The target was the probable hydrogen peroxide-inducible genes activator from Streptosporangiales.

Target sequence: MEIRSLRYAVTLAEELHFGRAAQRHFIAAQPFGRHIQRLEREVGRRLFARTSRRVVLTPAGERLVARAREVLAAVDELAELARAEDPPCRDTHRNLSR

Starting minibinder, the first template: GLKSRHRRAVRALEEALRGSASPDEETSLRSLARAVERDDLHAMRYFFVILAQEIEDAGLESPPVRRAYREFYDALDELERERRAQ

The two are predicted to dock like this:
């Protein structure tokens, strides 16, 4: 299960529109859709249902998206900690901007 | 069968959108056609909705587009029901 696919699923849940969701990640709608398809195959459940032209979350999709936000926040925190592993030695000359 | 219905609907969409479709619609339509030929129901679900949203956003709905779109949707819905029953 790729973290990127979880991010895409959360974005799709917010937009309920493939083109707009894909645009937020600077990719075309087709590869975006392929990531969602792969995630659903891996989970073994439909996360989004379709009507003629609308997308809605399924109950499984609602549960996954709610938890995915927490997982993604934790992943982002880990990446941040890794990049800032050792804060610079602090002295008065090196008080960096915030 | 259902595959023949989907093939005909894709060809009708191609014809109805000829000259009007942007690269986005053309790419989605190609992806949908490929999914039909591979009998990939999962891909058909996604590229169908992607294409439908692109057509709506671009204001490309015409009577022939709507007819072909509905034919694809009905056949897809029937195919989904058949596979769920297996």
């Amino acid at each position: 299960m790729e973290i990127r696919s979880l991010r895409y699923a959360v974005t799709l849940a917010e937009e309920l529109h493939f083109g707009r969701a894909a645009q937020r990640h600077f990719i075309a709608a087709q590869p975006f859709g392929r990531h969602i398809q792969r995630l659903e195959r891996e989970v073994g459940r439909r996360l989004f249902a379709r009507t003629s032209r609308r997308v809605v979350l399924t109950p499984a999709g609602e549960r996954l998206v709610a938890r995915a936000r927490e997982v993604l926040a934790a992943v982002d925190e880990l990446a941040e900690l890794a990049r800032a592993e050792d804060p610079p030695c602090r002295d008065t000359h090196r008080n960096l901007s915030r | 069968g259902l595959k023949s219905r989907h093939r005909r609907a894709v060809r009708a969409l191609e014809e109805a959108l000829r000259g009007s479709a942007s690269p986005d619609e053309e790419t989605s339509l190609r992806s949908l056609a490929r999914a039909v030929e591979r009998d990939d129901l999962h891909a058909m679900r996604y590229f169908f909705v992607i294409l439908a949203q692109e057509i709506e956003d671009a204001g490309l709905e015409s009577p022939p587009v709507r007819r072909a779109y509905r034919e694809f949707y009905d056949a897809l819905d029937e195919l989904e029901r058949e596979r769920r029953a297996q």

All structures and binding effects here were computed, not measured, and may be mistaken.

## Candidate 1

His42Phe and Tyr46Phe, in the binder's third helix, together gave a poorer predicted binder. Both original side chains had hydrogen-bonded to target Glu40, and His42 also to target Arg41. Phenylalanine offers a ring without those polar groups, a plausible cost, though the variant could not be placed reliably.

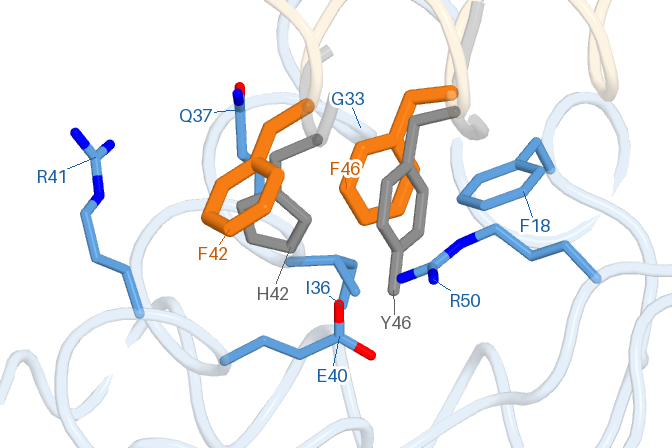
Tyr46Phe and His42Phe near target Phe18, Gln37, Glu40 and Arg41, with old side chains gray, new ones orange and target residues blue. Only one of the repeated predictions is pictured each time, with dashes for its possible hydrogen bonds; only those that persist from model to model count as bonds in the text.

## Candidate 2

Tyr69Leu, in the fourth helix, ranked better and became the template. The tyrosine had lain against target Ser52 and hydrogen-bonded to its backbone, whereas leucine only grazed target Arg53. Contacts were lost elsewhere too, so they did not explain the gain.

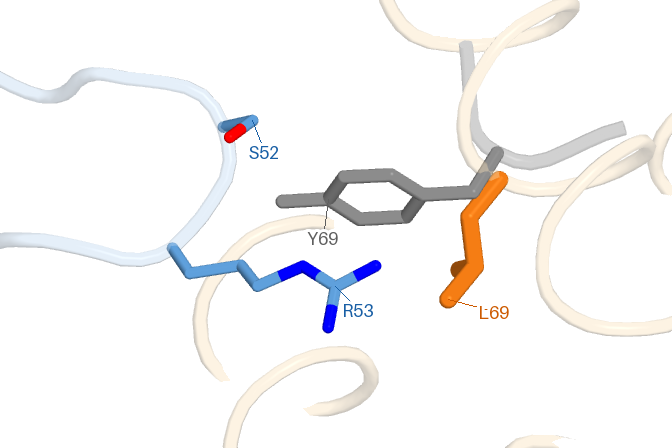
Tyr69Leu beside target Ser52 and Arg53.

## Candidate 3

With Ile50Phe and Tyr73Leu, computed binding went down sharply. Binder Ile50 had nestled against target Phe18 and Ala29, and binder Tyr73 against target Thr51 and Ser52. A ring may have crowded the first, hydrophobic site, but no dependable complex emerged, and either replacement could have been responsible.

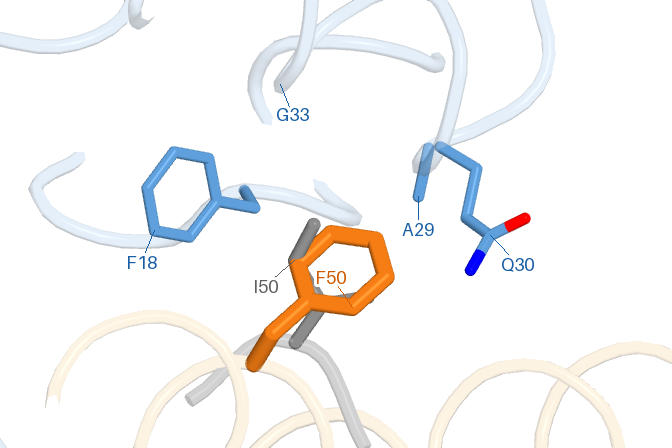
Ile50Phe among target Phe18, Ala29, Gln30 and Gly33.

## Candidate 4

Phe47Ile with Glu54Arg, both in the third helix, was far inferior by the score. The phenylalanine had covered target Gln30 and Arg34, while the glutamate had only brushed target Ala29 and Gln30. Losing the ring or reversing the charge might have hurt; the new arrangement was too uncertain to tell.

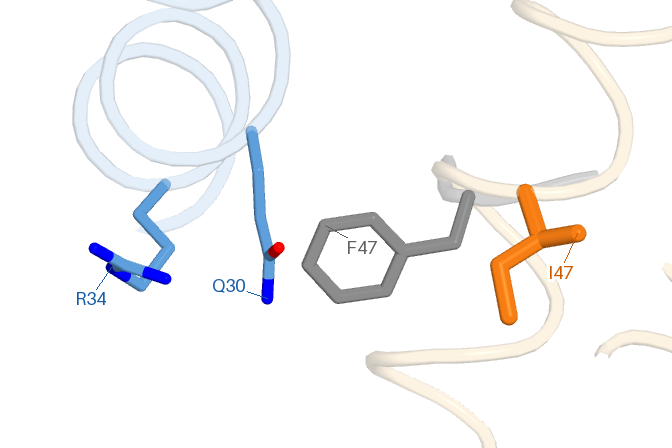
Phe47Ile next to target Gln30 and Arg34.

## Candidate 5

Two loop replacements, Asp40Gln and Glu61Arg, ranked far worse. The acids had formed salt bridges with target Arg41 and Arg53, respectively. Neutralizing one and reversing the other probably spoiled the charge match, although no trustworthy binding mode was available to confirm it.

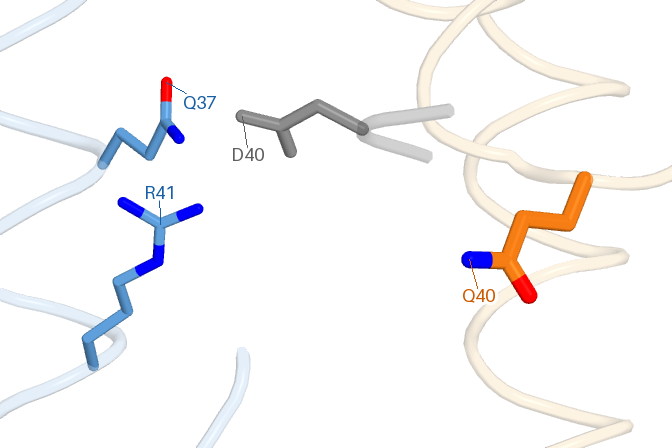
Asp40Gln, laid onto the template's pose, near target Gln37 and Arg41.

## Candidate 6

His42Arg left computed binding about level, and the template stayed. A hydrogen bond to target Glu40 became a salt bridge, and contact with target Gln37 persisted. However, the new positive charge sat near target Arg41, so attraction and repulsion may have cancelled.

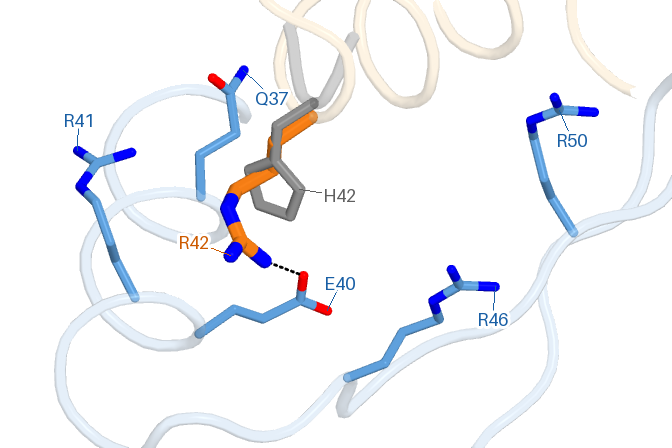
His42Arg with target Gln37, Glu40 and Arg41.

## Candidate 7

Phe47Gln made a poorer predicted binder. Glutamine hydrogen-bonded to target Gln30 but gave up the ring's packing against that residue and target Arg34. Binder Asp24 and Thr27 also lost their hold on Gln30, suggesting that the ring supported the surrounding interface.

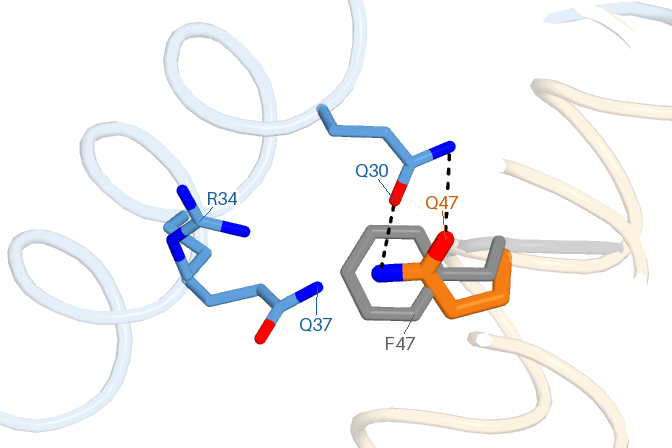
Phe47Gln beside target Gln30, Arg34 and Gln37.

## Candidate 8

Computed binding fell steeply with Asp40Thr and Glu61Tyr. The variant had no well-defined position on the target, and neither neutral side chain could reproduce the salt bridges to target Arg41 and Arg53. As in candidate 5, at least one loop acid seemed to matter.

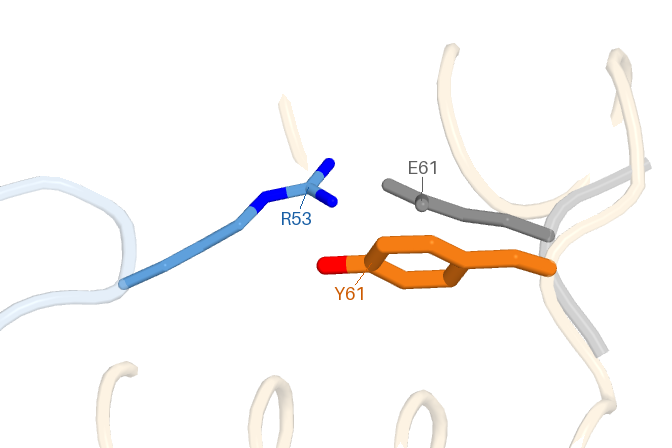
Glu61Tyr, superimposed on the template's pose, by target Arg53.

## Candidate 9

His42Thr combined with Tyr46Lys ranked far worse. Binder Tyr46 had rested on target Phe18, Ile36, Gln37 and Glu40 and, like binder His42, hydrogen-bonded to that glutamate. A flexible lysine would probably cover this patch poorly, but the modelled complex was unreliable and the replacements were not separated.

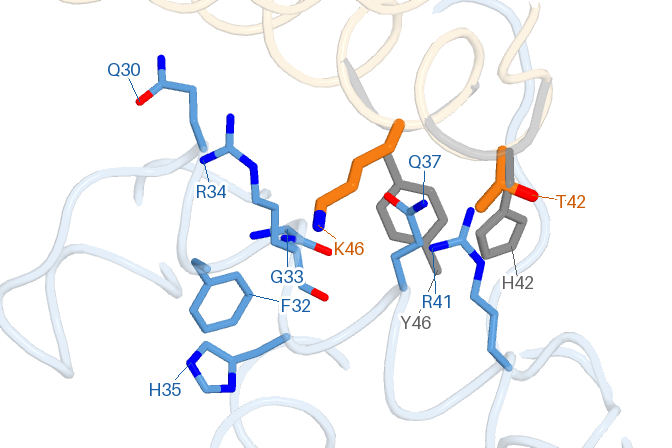
Tyr46Lys and His42Thr, laid onto the template's pose, near target Gly33, Arg34, Gln37 and Arg41.

## Candidate 10

Ser31Leu and Tyr73Asp produced a far better predicted binder, and both were carried forward. In the second helix, leucine settled against target Gln30, which serine had scarcely reached. Aspartate gave up the tyrosine's contact with target Thr51 but added a salt bridge to target Arg50 and a hydrogen bond to target Ser52. Binder Phe48, Ala52 and Leu69 also closed in on target Arg53. Fuller packing and charge pairing could both have contributed.

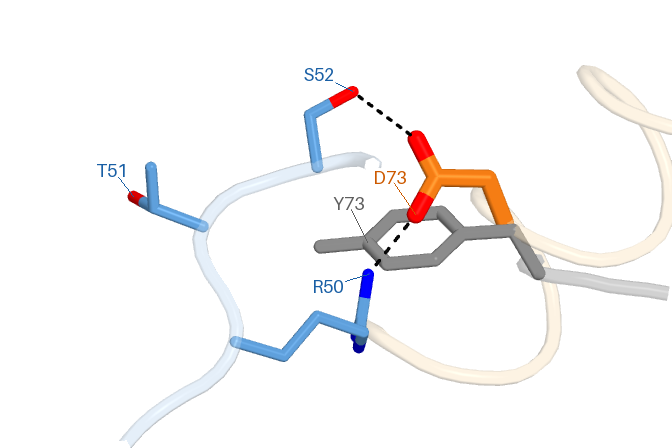
Tyr73Asp with target Arg50, Thr51 and Ser52.

## Candidate 11

Asp57Thr plus Asp77Tyr was far inferior to the new template by the score. Binder Asp57 had hydrogen-bonded to target His17, and binder Asp77 had formed a salt bridge with target Arg50. Their successors made only glancing contact, so either lost interaction could account for the drop.

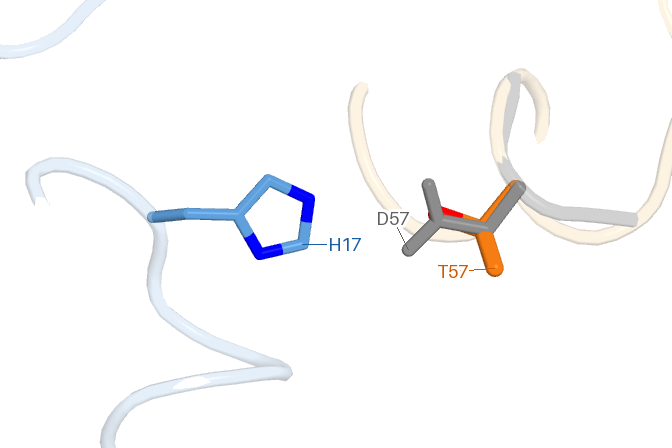
Asp57Thr beside target His17.

## Candidate 12

Asp77Asn alone sent computed binding far down. The salt bridge from the fourth helix to target Arg50 disappeared at this position, and asparagine found no lasting partner. Because the two side chains are nearly the same size, the result pointed to the charge itself.

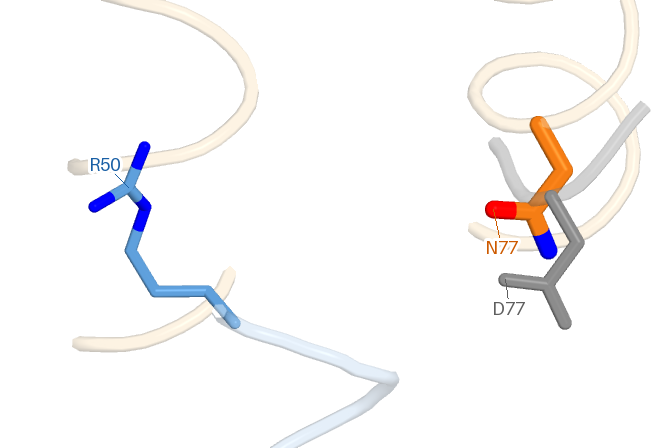
Asp77Asn near target Arg50.

## Candidate 13

His42Tyr with Phe48Glu was a much poorer predicted binder. Tyrosine still touched target Gln37 but lacked the histidine's hydrogen bonds to target Glu40 and Arg41. Glutamate lost the phenylalanine's packing against target Arg53 and, despite its opposite charge, formed no salt bridge there. Either loss may have mattered.

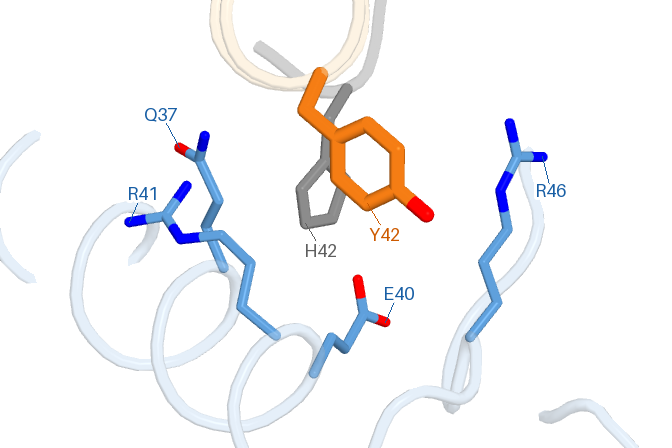
His42Tyr among target Gln37, Glu40, Arg41 and Arg46.

## Candidate 14

Asp24Ser and His42Arg were together superior by the score, and this candidate became the template. Serine, in the second helix, kept the backbone hydrogen bond to target Gln30 and added one from its side chain. Arginine again paired with target Glu40 close to target Arg41. Its neutral showing in candidate 6 hinted that serine supplied the gain, though the template had since changed.

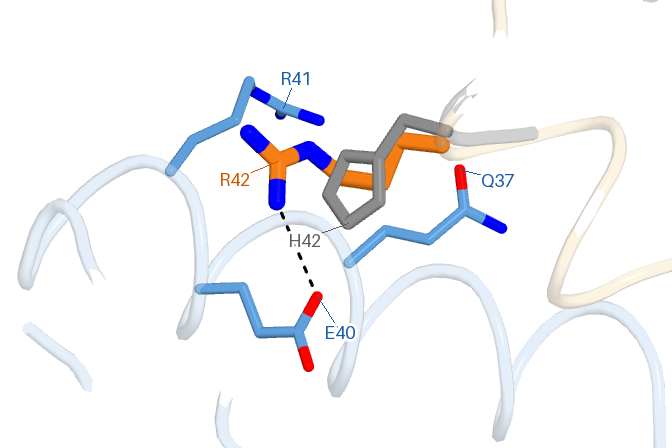
His42Arg beside target Gln37, Glu40 and Arg41.

## Candidate 15

Glu61Ile ranked worse. The loop glutamate had formed a salt bridge with target Arg53, whereas isoleucine made no persistent contact. Binder Phe48 also parted from that arginine, so the acid may have helped hold it in place for packing.

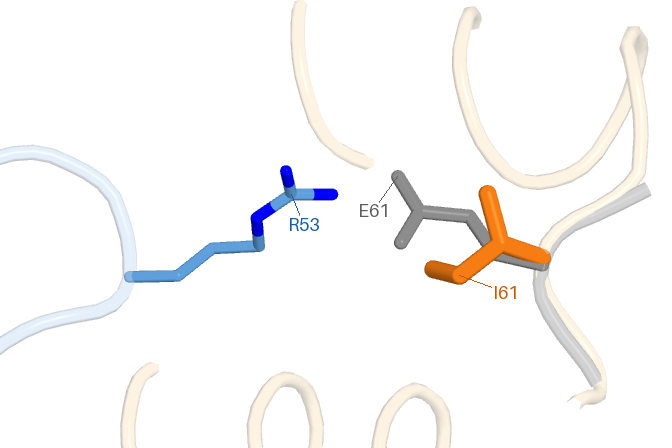
Glu61Ile near target Arg53.

## Candidate 16

Computed binding went down heavily with Phe48Trp and Ala52Ile. Both original residues, a turn apart on the third helix, had lain against target Arg53. Enlarging them together may have left too little room, but no credible placement was obtained to check this.

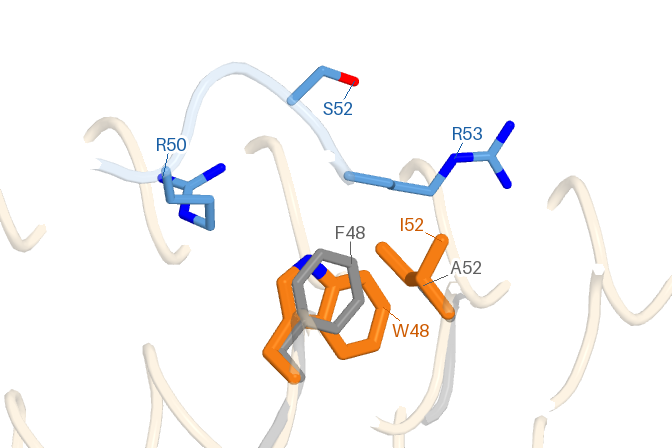
Phe48Trp and Ala52Ile, overlaid on the template's pose, with target Arg50, Ser52 and Arg53.

## Candidate 17

Arg42Glu ranked about the same and was not kept. Arginine had paired with target Glu40 while sitting near the like charge of target Arg41. Glutamate instead paired with target Arg46 while sitting near Glu40. This mixed patch apparently offered either charge both a partner and a penalty.

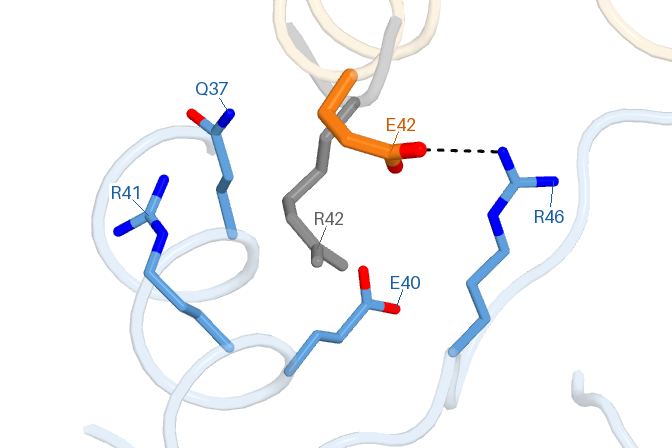
Arg42Glu among target Gln37, Glu40, Arg41 and Arg46.

## The best design and what the predictions favor

Candidate 14 was the best overall, ranking far better than the start, with a confidently predicted interface. It carried Asp24Ser, Ser31Leu, His42Arg, Tyr69Leu and Tyr73Asp.

Final sequence: GLKSRHRRAVRALEEALRGSASPSEETSLRLLARAVERDDLRAMRYFFVILAQEIEDAGLESPPVRRALREFDDALDELERERRAQ

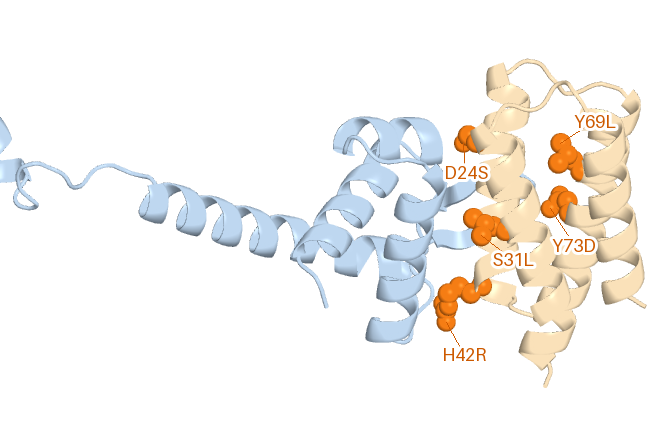
The final complex, with the target pale blue, the binder pale orange and side chains that differ from the start as orange spheres.

The predictions favored acids facing the target's Arg50 and Arg53. Binder Asp73, Asp77 and Glu80 gathered around the former, and Glu61 paired with the latter; single replacements supported Asp77 most strongly, and Glu61 as well. Binder Phe48, Ala52 and Leu69 added nonpolar packing around target Arg53.

The binder's third helix carried the central contacts, with aromatic Tyr46 and aliphatic Val49 and Ile50 against target Phe18, and polar Gln53 and Asp57 beside target His17. Around target Gln30, the favored binder combination was a ring at 47, leucine at 31 and small hydrogen-bonding serines at 24 and 28. Binder position 42 was tolerant, with histidine, arginine and glutamate faring similarly.

The predictions argued against neutralizing the binder's acids at 61 or 77 and against removing its ring at 47. With less certainty, because the replacements came in pairs, they also disfavored replacing Tyr46, losing Asp57, or adding bulk at 48, 50 and 52.